An antibody Fv against a molybdopterin synthase sulfur carrier subunit

The target is the sulfur carrier subunit of molybdopterin synthase from a Planctomycetaceae bacterium. Its site is a face of strands bearing Phe8, Phe68, Leu83 and Leu85, bordered by a helix carrying Arg12 and by the C-terminal tail.

Target sequence: MFVTIEYFGVPRQKTGVSSDSLSFANSPTSLFDVLTEIAERHTAFGEQCLTGDELSRETIINLNGDQFVRSLDTQVVNGDHILILSTDAGG

Starting antibody: VH: EVQLVESGGGLVQPGGSLRLSCAASGFDLSGYFIHWVRQAPGKGLEWVASILTNVDLTSYADSVKGRFTISADTSKNTAYLQMNSLRAEDTAVYYCARLPEGGGRYFGYFGLAYWGQGTLVTVSS VL: DIQMTQSPSSLSASVGDRVTITCRASQSIDDDLAWYQQKPGSAPSLLIYSASSLQSGVPSRFSGSRSGTDFTLTISSLQPEDFATYYCQQSYSLLPLTFGQGTKVEIK

The predicted pose of the binder on its target:
């Protein structure tokens, strides 16, 4: 299973890249598991964009350029596009 | 067809109140930011307030904090701007908008912008 | 907060002229900038997103570019319907929305 990640704002600053391609053995997998993998690849992302098992207040996720997701339990499938954005650039 | 339609503008005295409505059709408004942007006569665009009901997020420009309240009724697919303690400098055309949310190279994330027609608010003694 | 400084505030031009409008961001915003056109009595309409991508239905005489934090809207050969006010807007941070102050393009 493959998903693509695109980073904007602070998430992009903290990963140092504009995008990632991630693979997982299971399909579907949770959005939380995807974020955990991102934090393992990019420590600064995990430190700034996650608070425990939740997104920081200034970080928001859109799935497939459609709607913003409500829950990190949201299941993602092969070929999903995950957009990680800033709600506030810190001024 | 995505559409936004504003209503509720009018003439009001300083210190008065108005409630603006932004009726959305063609999409579920709860999944998108809805913005209020105003434009005073002969002036530029000024952000006023935003709501994303999906994550219980509201945000306000400093110039309106404490006086204006943005809300939504998802059963009516409509956003609202309650304007209290109105001042002459609040005189403007008020637009509601759904604006581009990023613009990714890999996702073909497109800058689709939807603006209503605007509703005029005049604050005059 | 990100500030957008747009210049010039107004310009006069003739049909056929090449027109250049600039917008400068107060910090790096990558390519996350949109350009809008607004005609009197109407809502703004999107011309360009992601700094250089033309919105569907926008004539090819419009183009956008970025150099660092400086963004440019160019109209290669001004047409009568292009007399309007133009605004830039950053989309690096979803909030607060930040617009340039606008550039009015008037007939000479």
């Amino acid at each position: 299973m493959f998903v693509t990640i695109e980073y904007f704002g602070v998430p992009r600053q903290k990963t140092g890249v504009s995008s990632d391609s991630l693979s997982f053995a299971n399909s579907p997998t949770s959005l939380f598991d995807v974020l955990t993998e991102i934090a393992e690849r990019h420590t600064a992302f995990g430190e700034q964009c996650l608070t425990g098992d939740e997104l920081s207040r200034e970080t928001i996720i859109n799935l497939n350029g459609d709607q913003f997701v409500r829950s990190l339990d949201t299941q993602v499938v092969n070929g999903d596009h995950i957009l990680i954005l800033s709600t506030d650039a810190g001024g | 067809e995505v559409q936004l339609v504003e209503s509720g503008g009018g003439l009001v005295q300083p210190g008065g109140s108005l409630r603006l409505s932004c009726a959305a059709s063609g999409f579920d408004l709860s999944g998108y930011f809805i913005h209020w942007v105003r434009q005073a006569p002969g002036k530029g665009l000024e952000w006023v307030a935003s709501i994303l009901t999906n994550v219980d997020l509201t945000s306000y420009a400093d110039s309106v904090k404490g006086r204006f309240t943005i809300s939504a009724d998802t059963s009516k697919n409509t956003a609202y701007l309650q304007m209290n303690s109105l001042r002459a400098e609040d005189t403007a055309v008020y637009y509601c908008a759904r604006l581009p949310e990023g613009g990714g190279r890999y996702f073909g994330y497109f800058g689709l912008a939807y603006w209503g027609q605007g509703t005029l608010v005049t604050v005059s003694s | 907060d990100i500030q957008m400084t747009q210049s010039p505030s107004s310009l006069s031009a003739s049909v056929g002229d090449r027109v250049t409008i600039t917008c400068r961001a107060s910090q790096s915003i990558d390519d996350d900038l949109a350009w809008y056109q607004q005609k009197p009595g109407s809502a703004p309409s999107l011309l360009i997103y992601s700094a250089s991508s033309l919105q569907s239905g926008v004539p090819s005489r419009f183009s956008g570019s970025r150099s660092g934090t400086d963004f440019t809207l160019t109209i290669s050969s001004l047409q009568p319907e292009d007399f309007a006010t133009y605004y830039c807007q950053q989309s690096y941070s979803l909030l607060p929305l930040t617009f340039g102050q606008g550039t009015k393009v008037e007939i000479k």

Heavy and light chain residues carry the prefixes H: and L: and are numbered sequentially along each chain; target residues have no prefix. All structures and outcomes here are computed, and none has been tested experimentally. Each candidate is compared with the template, the best design so far.

Under H:G31S/H:Y109F, predicted binding is essentially unaffected. In CDR-H1, H:Gly31 has a backbone hydrogen bond with Phe68, whereas serine only brushes the target. In CDR-H3, H:Tyr109 has no steady contact, while phenylalanine packs against Asn62, Phe68, Leu83 and Leu85. Gain and loss may cancel, and the starting design remains the template.

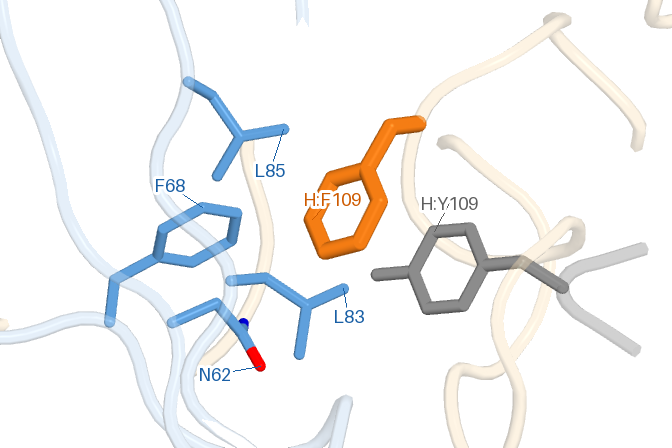
H:Y109F beside Asn62, Phe68, Leu83 and Leu85, with the old side chain gray, the new one orange and target residues blue. Here and below, any dashes link polar atoms that lie close in one sampled model; the description keeps to bonds found in a majority of the models.

The H:F107W/L:Y92N variant is predicted to bind far worse. H:Phe107 rests on Leu83, and L:Tyr92 in CDR-L3 covers Gly9 and Ala89 while hydrogen bonding to the Gly9 backbone. The variant cannot be placed reliably. Tryptophan may be too bulky, or asparagine too short to replace the ring.

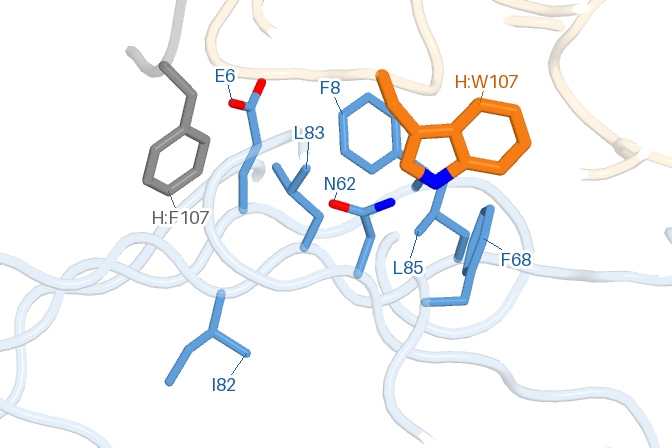
H:F107W near Glu6, Phe8, Leu83 and Leu85.

With H:G31L/H:V55I/H:F107G, the antibody is expected to bind more tightly. In CDR-H2, valine at H:55 just reaches Ile60 and Val69, while isoleucine, one carbon larger, packs against both and Arg70. H:Leu31 gives up the backbone bond to Phe68, H:Gly107 leaves Leu83, and H:Leu57 gains Ala89. Better filling at H:55 is a plausible cause, though it is not isolated. This becomes the template.

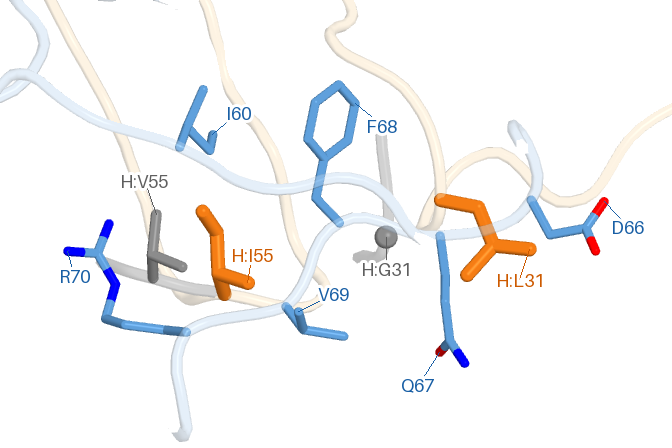
H:V55I and H:G31L with Ile60, Asp66, Phe68, Val69 and Arg70.

For H:G103V/L:S91H, predicted affinity rises. H:Gly103 grazes Phe8, and valine grazes Gly65 instead; neither residue at L:91 touches the target steadily. The contacts do not explain the gain, but both replacements join the template.

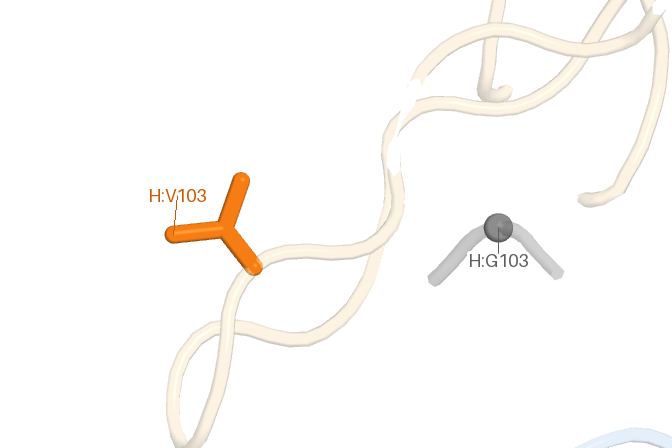
H:G103V, with no target residue close enough to be drawn.

After H:P100L/H:F110K, modelled affinity is far lower, and no dependable pose emerges. H:Phe110 lies on Phe8 and Leu85, so its replacement removes a hydrophobic contact. H:Pro100 has no steady contact, but its rigid ring may shape CDR-H3. Either change could be responsible.

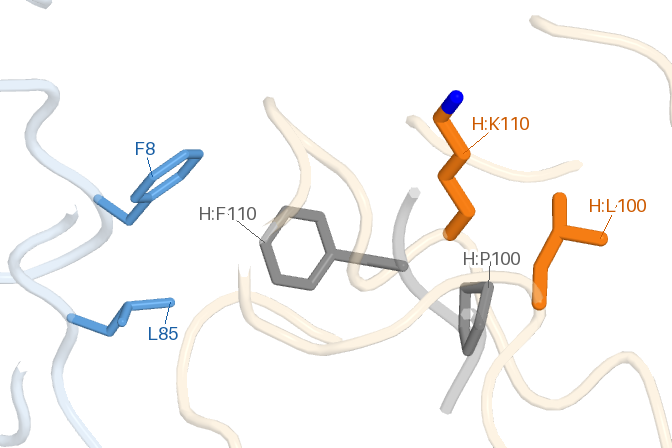
H:F110K and H:P100L with Phe8 and Leu85.

The H:N54L/H:F110K/H:A113G candidate is predicted to bind much less tightly than the template. H:Asn54 hydrogen bonds to the Phe68 backbone; leucine packs on Phe68, Val69 and Arg70, but its side chain cannot form that bond. H:Lys110 leaves Phe8 and Leu85, and H:113 stays out of contact. The pose shifts, bringing CDR-H1 closer while H:Ile55 loses Ile60 and Val69. The asparagine may help position its loop.

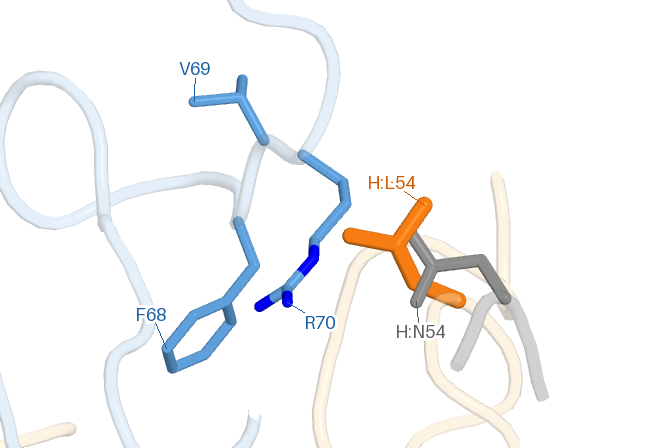
H:N54L beside Phe68, Val69 and Arg70.

Under H:G104M/L:S93F, predicted binding is worse. Both original residues make only glancing contact. Methionine now lies against Phe8, Asn62, Gly65, Leu83 and Leu85, and phenylalanine against Ser86, Asp88 and Ala89. However, L:Tyr92 loses Val10 and L:Leu94 loses Phe68, so the added bulk may displace more useful packing.

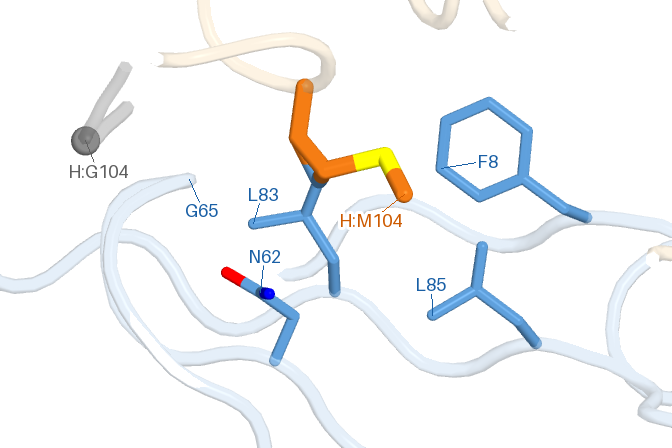
H:G104M among Phe8, Asn62, Gly65, Leu83 and Leu85.

The H:G102R/H:V103Y/L:L95N variant probably binds far worse, according to the prediction. The heavy chain positions, previously just near Gly65, now put arginine on Phe8 and tyrosine on Asn62 and Phe68. The backbone bond of L:95 moves from Asp88 to Thr87. The pose shifts, and although L:Ser93 gains hydrogen bonds to the tail, L:Tyr92 and L:Leu94 again lose Val10 and Phe68. A charge on this largely hydrophobic face may add to the cost.

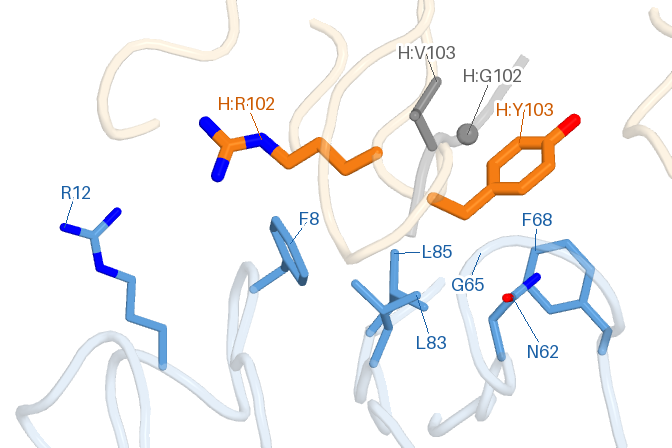
H:V103Y and H:G102R with Phe8, Asn62, Gly65 and Phe68.

With H:Y106N/L:L95G, the antibody is expected to bind far less tightly. H:106 has no steady contact before or after. Glycine at L:95 loses the backbone bond to Asp88, and L:Tyr92 trades Val10 and its hydrogen bond to Gln13 for Ala89. Since that Asp88 bond involves no side chain, leucine may act indirectly by steadying CDR-L3.

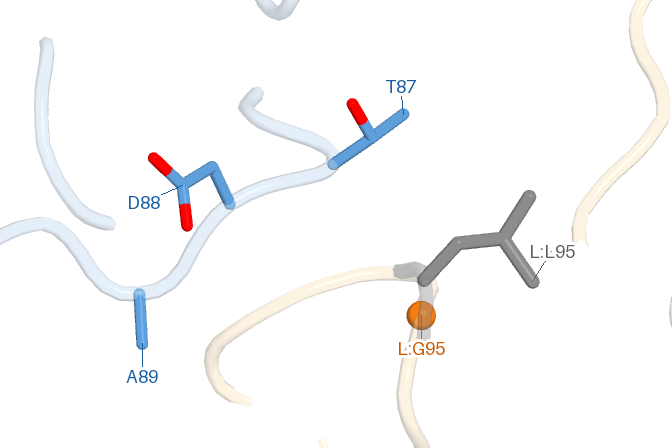
L:L95G beside Thr87, Asp88 and Ala89.

For H:L31G/H:I55V/H:G107F, which restores the starting residues at these positions, predicted affinity falls. H:31 remains marginal, and H:Phe107 gains Asn64, Gly65, His81 and Leu83. Yet H:Val55 no longer reaches Ile60, H:Phe33 loses it too, and L:Tyr92 loses Val10. This suggests that covering Ile60 is worth more than the restored ring.

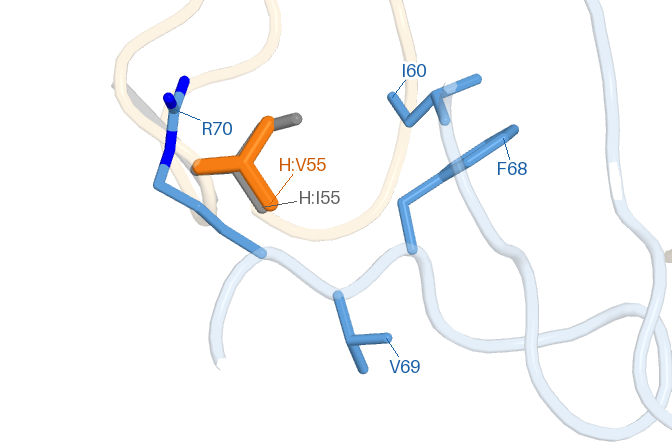
H:I55V with Ile60, Phe68, Val69 and Arg70.

After H:G102F/H:F110K, computed affinity is far higher. Where glycine only skims Gly65, H:Phe102 packs against Asn62, Gly65, Leu83 and Leu85, while H:Lys110 withdraws from Phe8 and Leu85. Nearby, H:Pro100 gains Phe68, H:Tyr106 gains Thr4, and H:Arg105 hydrogen bonds to the Gly79 backbone. The new ring plausibly takes over the hydrophobic patch. H:F110K also appears in two predicted losses, so its effect, or the tolerance for it, seems to depend on its partners. Both replacements enter the template.

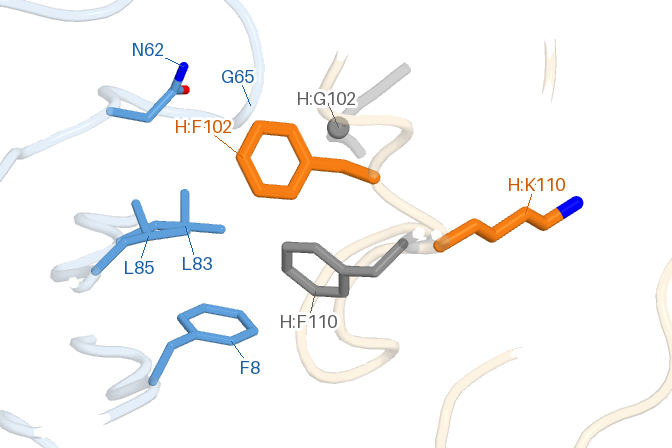
H:G102F and H:F110K with Phe8, Asn62, Gly65, Leu83 and Leu85.

The H:F33H/L:D32Y candidate is predicted to bind much more weakly than the template, with no reliable pose. H:Phe33 covers Ile60 and Phe68, a surface likely to suit the more polar histidine less well. In CDR-L1, L:Asp32 forms a salt bridge with Arg12, which neutral tyrosine cannot keep. The two effects cannot be separated.

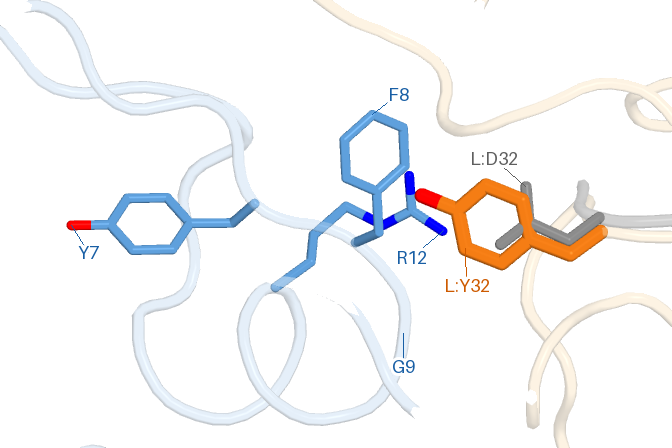
L:D32Y near Tyr7, Phe8, Gly9 and Arg12.

Under H:L31I/H:T58K/H:F102Y, predicted binding is worse. H:31 goes from light contact to packing on Gln67, and H:58 stays clear of the target. H:Tyr102 hydrogen bonds to Glu6 and His81 and keeps Gly65 and Leu83, but loses Asn62 and Leu85. Its hydroxyl may draw the ring toward polar partners at the expense of hydrophobic burial.

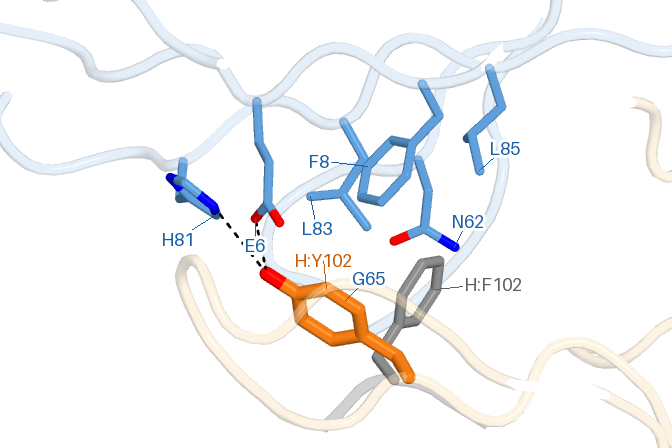
H:F102Y among Glu6, Asn62, Gly65, His81, Leu83 and Leu85.

The H:F33E/L:L94S variant is predicted to bind far worse, and its placement is uncertain. H:Phe33 sits on Ile60 and Phe68, while L:Leu94 sits on Phe68 and Leu85 and makes a backbone bond with Ser86. A charged residue and a small polar one presumably leave Phe68 poorly covered from both chains.

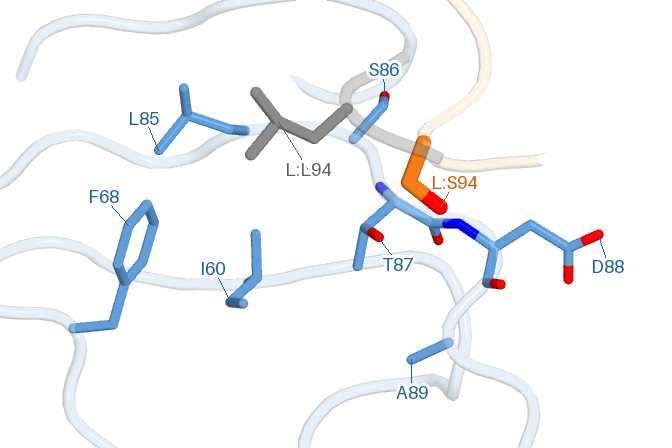
L:L94S near Phe68, Leu85, Ser86 and Thr87.

With H:I55V/H:D56E/H:G108M, the antibody is expected to bind much less tightly. Valine again loses Ile60, along with a backbone hydrogen bond to Arg70, and H:56 loses its faint contact with Arg70. Methionine at H:108 lacks the backbone bond that glycine makes to Glu6. H:Arg105 moves to Glu6 from Gly79 and His81, and H:Pro100 leaves Phe68. Glycine may permit a CDR-H3 shape that methionine disfavors.

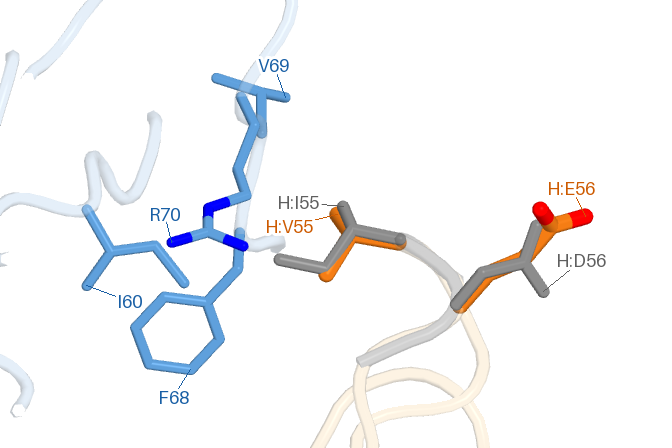
H:I55V and H:D56E with Ile60, Phe68, Val69 and Arg70.

The best design overall carries H:G31L/H:V55I/H:G102F/H:G103V/H:F107G/H:F110K/L:S91H. It has a confidently modelled interface and is predicted to bind far better than the starting antibody.

Final antibody: VH: EVQLVESGGGLVQPGGSLRLSCAASGFDLSLYFIHWVRQAPGKGLEWVASILTNIDLTSYADSVKGRFTISADTSKNTAYLQMNSLRAEDTAVYYCARLPEFVGRYGGYKGLAYWGQGTLVTVSS VL: DIQMTQSPSSLSASVGDRVTITCRASQSIDDDLAWYQQKPGSAPSLLIYSASSLQSGVPSRFSGSRSGTDFTLTISSLQPEDFATYYCQQHYSLLPLTFGQGTKVEIK

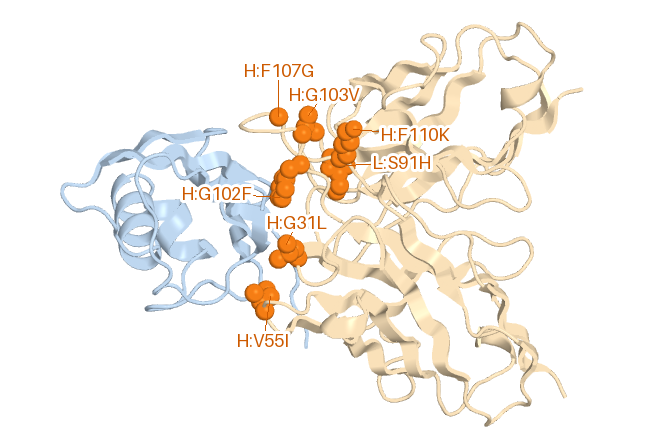
The whole final complex, with the target pale blue, the antibody pale orange and side chains that differ from the start as orange spheres.

The predictions favor hydrophobic cover for the strand face, bearing in mind that every replacement was tested alongside others. H:Phe33, H:Leu52, H:Ile55, H:Pro100 and L:Leu94 surround Phe68, with isoleucine preferred to valine for reaching Ile60. H:Phe102 covers Leu83 and Leu85, and H:Tyr109 covers Phe8 and Leu85. At the rim, they favor precise polar partners: H:Asn54 for the Phe68 backbone, the backbones of H:Tyr106 and H:Gly108 for Glu6, L:Tyr92 for Gly9, Val10 and Gln13, and the acidic L:Asp30 and L:Asp32 for Arg12.

They disfavor candidates with polar or charged side chains at H:33, H:102 or L:94, those that remove H:Pro100, H:Gly108 or L:Leu95, and those whose added bulk comes with lost light chain packing. On this target, new contacts appear to help most when the established ones survive.